Designing a minibinder against a DUF4326 domain-containing protein

The target is a DUF4326 domain-containing protein from Poribacteria bacterium.

Target sequence: MRLPTSLKAVSMMPLKENKVPRVYNKRRPREIPEDAVYVGRPSPWGNPYKVSHTKTREQAIREFQTYAELKDFYEKDWLTPLKGKDLVCWCSPLPCHADVLLRMANEDIETKRARHAEIGWP

Starting binder sequence: SARKARIRRKLRKLKRMMEVYEPGVRYAAADADDDDDDAAAAAKYTKKNKKVLKKPKAHYKKMEKLLQ

All structures and binding outcomes here are computed predictions, not experimental measurements.

1. Q: Judge the M63R variant of the starting design: does binding to the target drop? A: Yes, predicted binding drops sharply. In the binder's second helix, M63 rests against target W121, whereas the arginine variant has no reliable placement on the target. A charged group is probably a poor substitute for a nonpolar one beside this tryptophan. The starting design remains the template, the best design so far, on which the next trial builds.

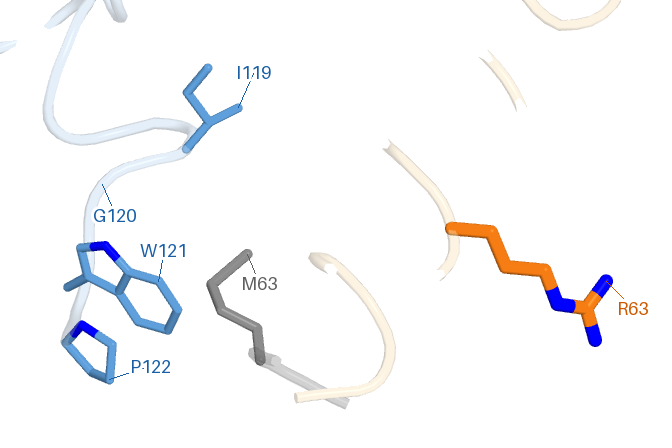
M63R overlaid on the earlier pose near target I119, G120, W121 and P122, with the old side chain gray, the new one orange and target residues blue. In every panel, a dashed line is a polar contact in that particular model; the text counts only contacts that most of the models share.

2. Q: How does K48M look for binding? A: Unremarkable, with predicted binding about unchanged. K48, in the second helix, hydrogen-bonds to the backbone of target P48 and leans on target Y49. Methionine only grazes target Y67 and K71. The binder shifts, gaining contacts through its M17 and V20 while its K10, K13 and L14 leave target I119. These changes may cancel out, and the template keeps K48.

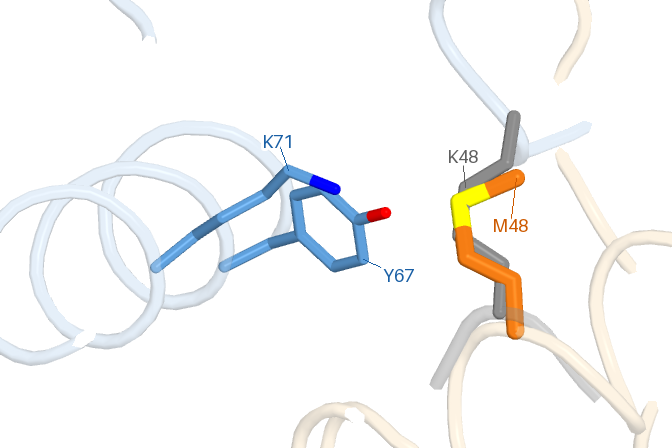
K48M near target Y67 and K71, with the old binder overlaid on the new pose.

3. Q: What's the likely effect of A28F? A: Likely a gain in binding, as computed. A28, in the first helix, has no consistent partner, but phenylalanine reaches target G46 and P48, plausibly because its broad ring can cover backbone and proline surface beyond alanine's reach. The binder also shifts, with contact changes elsewhere much like those in trial 2, which suggests that the ring itself makes the difference. A28F enters the template.

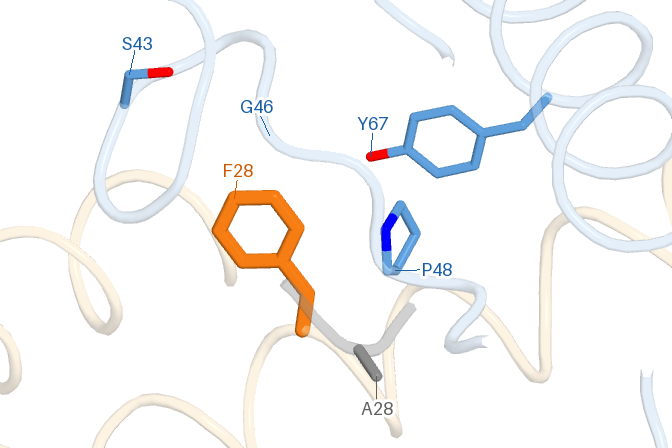
A28F near target S43, G46, P48 and Y67, with the old binder overlaid on the new pose.

4. Q: Judge the variant with A41W, Y45L and P56E: does binding drop? A: Yes, modelled binding falls steeply. Along the template's second helix, A41 touches target P42, Y45 covers target S43 and P44, and P56 meets target Y74. The variant yields no dependable complex. Crowding by tryptophan, loss of the tyrosine ring or a new charge beside an aromatic surface could each contribute, but this trial cannot separate them. None is kept.

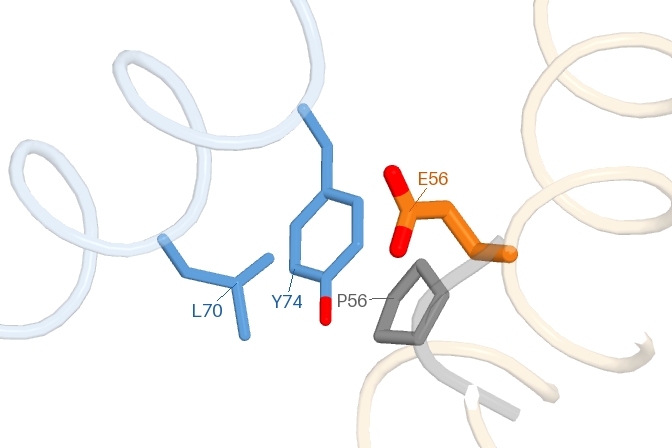
P56E overlaid on the earlier pose near target L70 and Y74.

5. Q: How do Y27E, D31A and D38A together look for binding? A: Unremarkable; the prediction hardly moves. In the first helix, E27 keeps the tyrosine's contact with target P48 but loses target Y49, and A31 gives up the aspartate's salt bridges to target R41 and K50. Binder loop position 38 touches target P42 either way. The salt bridges seem dispensable, unless another replacement offsets their loss. The template is unchanged.

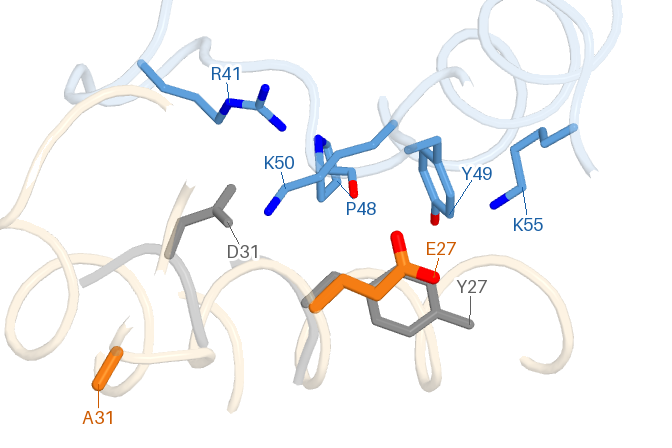
Y27E and D31A with target R41, P48, Y49, K50 and K55.

6. Q: What's the likely effect of R6E? A: No real change in binding is expected. Arginine and glutamate alike only brush target P122 from this spot early in the first helix, which may be why reversing the charge matters so little. Binder R9 gains a salt bridge to target E118 without evident benefit. The template keeps R6.

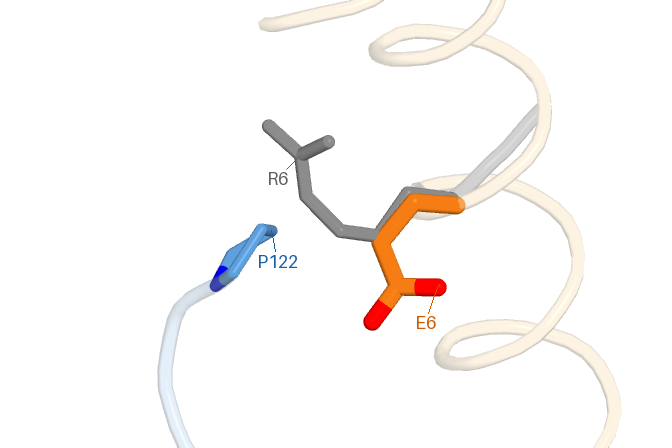
R6E beside target P122.

7. Q: Judge the M63L variant: does binding drop? A: No, predicted binding holds steady. M63 contacts target W121 and P122 in the current template; leucine retains the tryptophan contact, and binder K10 picks up packing against target G120. Read alongside trial 1, this suggests that nonpolar character matters more here than methionine's exact shape. With no gain, M63 stays.

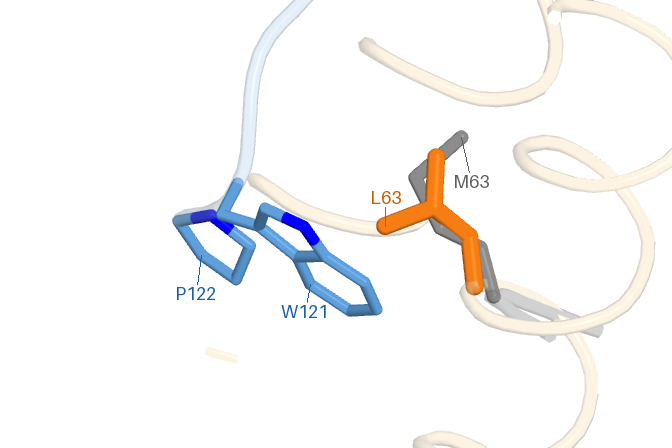
M63L with target W121 and P122.

8. Q: How do I7E, M17Q and H59F together look for binding? A: Very poor; computed binding deteriorates greatly. From the first helix, I7 touches target P122 and M17 nestles among target T66, E69, L70 and I119. From the second, H59 hydrogen-bonds to target Y74 and lies against target G120 and W121. No convincing bound arrangement emerges for the variant. Making nonpolar contacts polar may be costly, as may removing histidine's hydrogen bond, but no single replacement can be blamed. All are discarded.

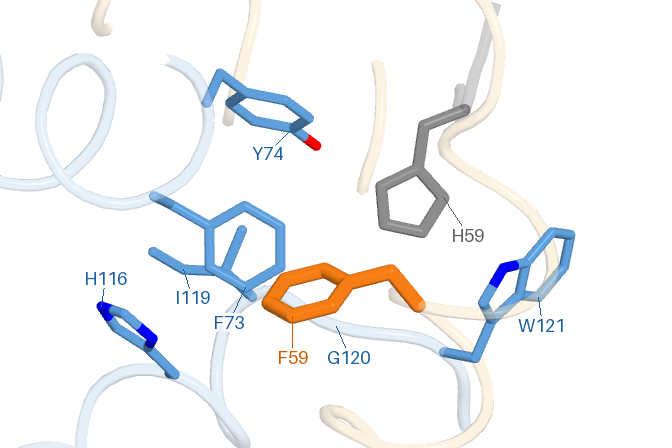
H59F overlaid on the earlier pose near target F73, Y74, H116, I119, G120 and W121.

9. Q: What's the likely effect of K48L? A: A loss in binding is predicted. Binder K48 now forms a salt bridge with target E75, whereas leucine settles against target P48 and Y49. The binder moves, regaining contacts with target I119 but losing those that its M17 and V20 acquired in trial 3. Since methionine was tolerated here in the starting design, the cost may come from disturbing the newer pose more than from any strict need for lysine. The template keeps K48.

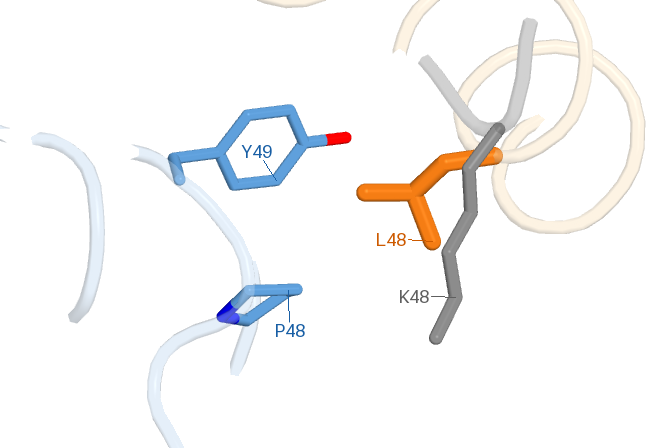
K48L near target P48 and Y49, with the old binder overlaid on the new pose.

10. Q: Judge the A42Y variant: does binding drop? A: No, predicted binding climbs. A42, near the start of the second helix, makes no lasting contact, while tyrosine reaches target R41 and P42. An aromatic ring suits both proline and the long arginine side chain, and this added packing probably explains the gain. It comes even though binder F28 leaves target G46 and binder K48 loses its salt bridge to target E75. A42Y joins the template.

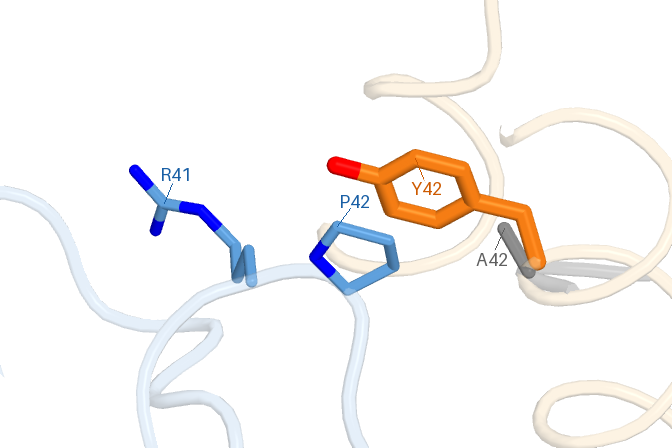
A42Y with target R41 and P42.

11. Q: How does Y21G look for binding? A: Very poor, with a large predicted loss. Y21 extends from the first helix to Y67, L70 and K71 on a target helix. With glycine there, the binder cannot be placed with any certainty. Glycine removes the whole side chain and also tends to destabilize helices, so both packing and helix shape may suffer. Y21 stays.

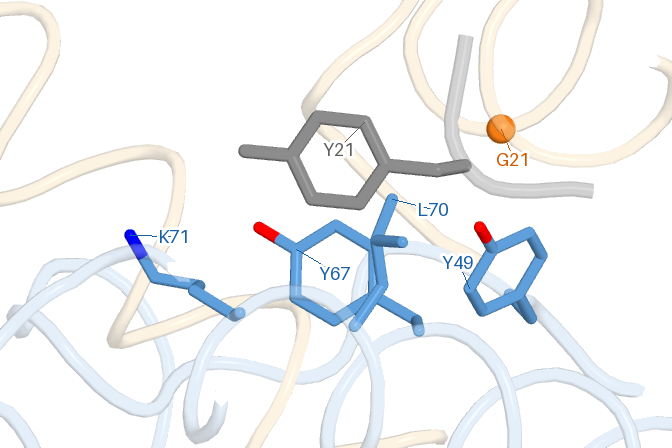
Y21G overlaid on the earlier pose near target Y49, Y67, L70 and K71.

12. Q: What's the likely effect of combining Y21T, Y27A and Y45Q? A: Likely a loss in modelled binding. Each replacement shrinks a tyrosine's footprint: T21 keeps target Y67 but loses L70 and K71, A27 loses target Y49 and scarcely reaches P48, and Q45 keeps target P44 but loses S43. Binder N49 also loses its hydrogen bonds to target Y67 and K71, though contacts form with target E118 and I119. Trial 11 makes position 21 a suspect, without establishing its share here. The template is unchanged.

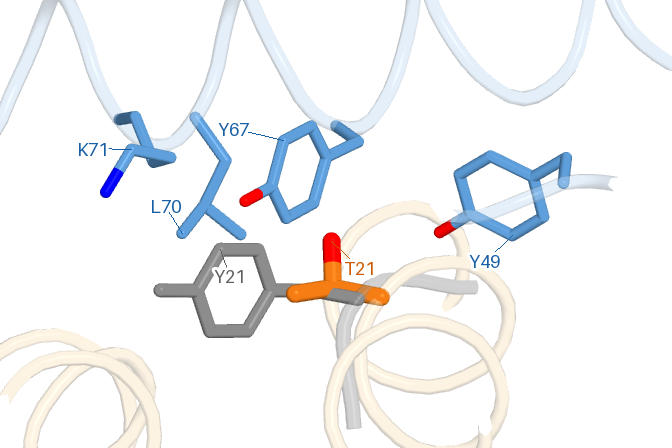
Y21T with target Y49, Y67, L70 and K71.

13. Q: Judge the variant with K13L, Y27A and D31S: does binding drop? A: No, computed binding rises. All three lie in the first helix. L13 touches target E118 as lysine did, A27 keeps target P48 but loses Y49, and S31 trades salt bridges with target R41 and K50 for a hydrogen bond to K50. Elsewhere, binder K10 gains a hydrogen bond to the backbone of target E118, binder L14 meets target Y74, and binder F28 meets target P42. The helix may sit better overall, though no one replacement can take the credit. All three enter the template.

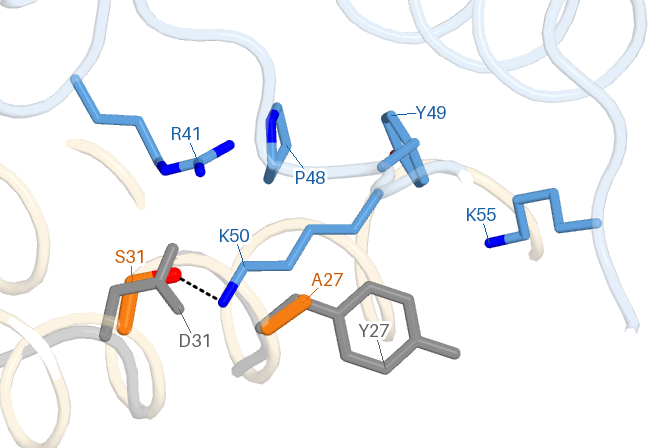
D31S and Y27A with target R41, P48, Y49, K50 and K55.

14. Q: How does V52Q look for binding? A: Very poor; predicted binding weakens severely. V52, in the second helix, fits against target K71 and E75, and glutamine retains only E75. Binder L14 and M17 lose target Y74 and E69 respectively, although binder F28 gains target P44, G46 and P48. Valine probably uses the hydrocarbon stems of its charged partners, a surface less suited to a polar amide. V52 stays.

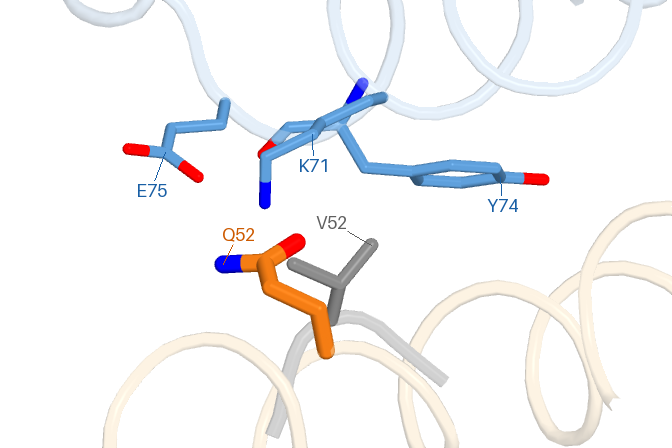
V52Q with target K71, Y74 and E75.

15. Q: What's the likely effect of R6Q? A: Likely no real change in computed binding. Glutamine rests against target P122, which arginine only skims, but the closer contact brings no clear benefit. With positive, negative and neutral side chains faring alike, binder position 6 appears peripheral. The replacement is not kept.

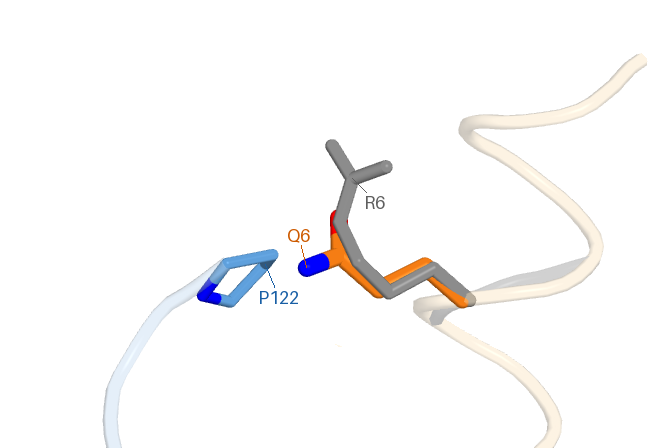
R6Q beside target P122.

16. Q: Judge the variant with V52L, K62S and L66V: does binding drop? A: No, it is predicted to hold steady. In the second helix, L52 preserves valine's contacts with target K71 and E75 and adds Y74. The smaller S62 and V66 still touch target W121, while binder M63 loses target P122. The contrast with glutamine fits a nonpolar preference at position 52, although the accompanying replacements could mask a gain or a loss. The template is unchanged.

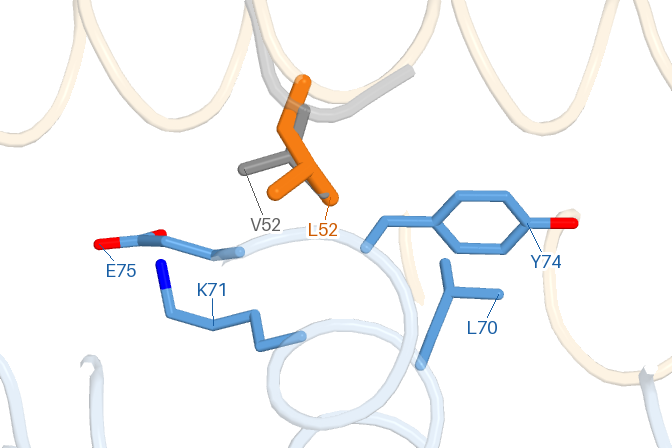
V52L with target L70, K71, Y74 and E75.

17. Q: How do L14I, V25L and F28K together look for binding? A: Very poor; modelled binding is far weaker. In the first helix, position 14 switches from target Y74 to I119, and L25 makes fuller contact with target Y67 than valine does. K28 exchanges the ring's packing against target R41 and P42 for a hydrogen bond to the backbone of target S43. Binder A27 and D38 lose target P48 and P42 respectively, while binder H59 gains contacts. Losing the ring and placing a positive charge near an arginine is a plausible cause, but it is not isolated. None is kept.

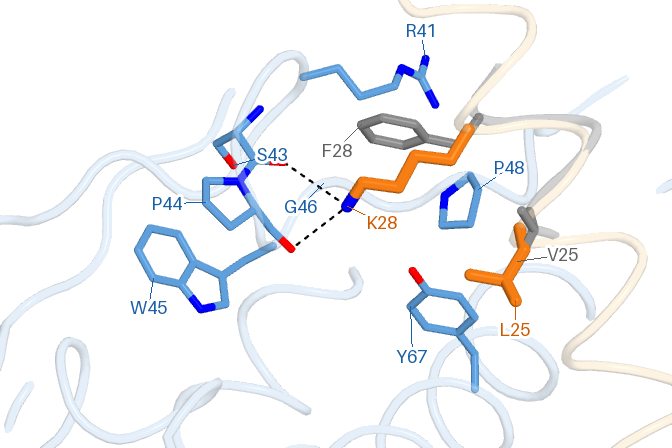
F28K and V25L with target R41, S43, P44, W45, G46, P48 and Y67.

18. Q: What's the likely effect of N49S? A: Binding is expected to stay much the same. N49, in the second helix, hydrogen-bonds to target Y67 and K71, and the shorter serine keeps only the bond to K71. Binder S31 gains a hydrogen bond to target R41, while binder L14 leaves target Y74. A small polar side chain seems sufficient, but offers no advantage, so N49 stays.

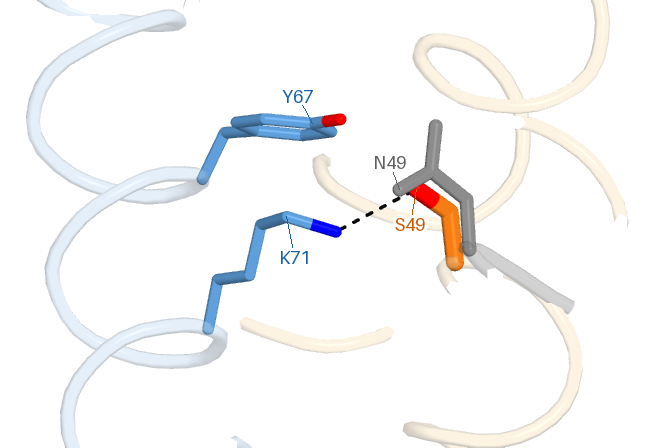
N49S with target Y67 and K71.

The best design is the template from trial 13, carrying K13L, Y27A, A28F, D31S and A42Y. It is predicted to bind far better than the starting design, and its interface is modelled with confidence.

Final binder sequence: SARKARIRRKLRLLKRMMEVYEPGVRAFAASADDDDDDAAAYAKYTKKNKKVLKKPKAHYKKMEKLLQ

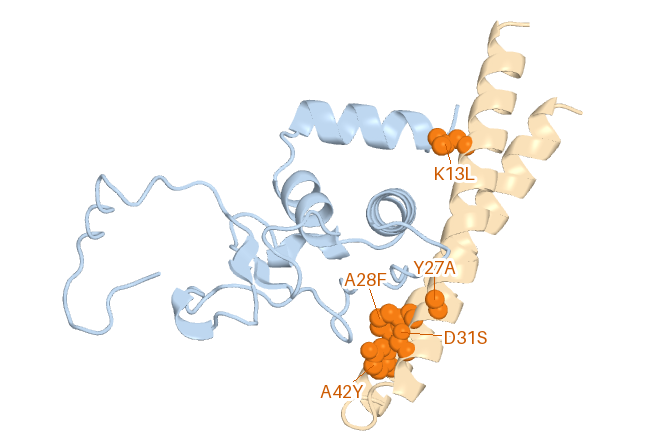
The whole final complex, with the target pale blue, the binder pale orange and the side chains that differ from the start shown as orange spheres.

The predictions favor aromatic side chains at binder positions 28 and 42, where they cover the target loop around R41 and P42. Each improves predicted binding on its own when it replaces an alanine that lacks a steady contact. Against the target stretch from Y67 to E75, the predictions favor keeping tyrosine at binder position 21 and a nonpolar residue such as valine or leucine at 52. Beside target W121, they favor methionine or leucine at binder position 63. Binder I7, M17, A41, Y45, P56 and H59 also line the interface and seem worth preserving, though the evidence comes only from grouped replacements.

There is more freedom at binder position 6, and position 49 accepts either asparagine or serine as a hydrogen-bond partner for target K71. Binder L13, A27 and S31 are favored as a set, and salt bridges from positions 31 and 48 appear optional. The predictions argue against glycine at binder position 21, leucine at 48, glutamine at 52 and arginine at 63. More broadly, they favor extending aromatic coverage of the target loop while keeping new charged or polar groups out of the established nonpolar contacts.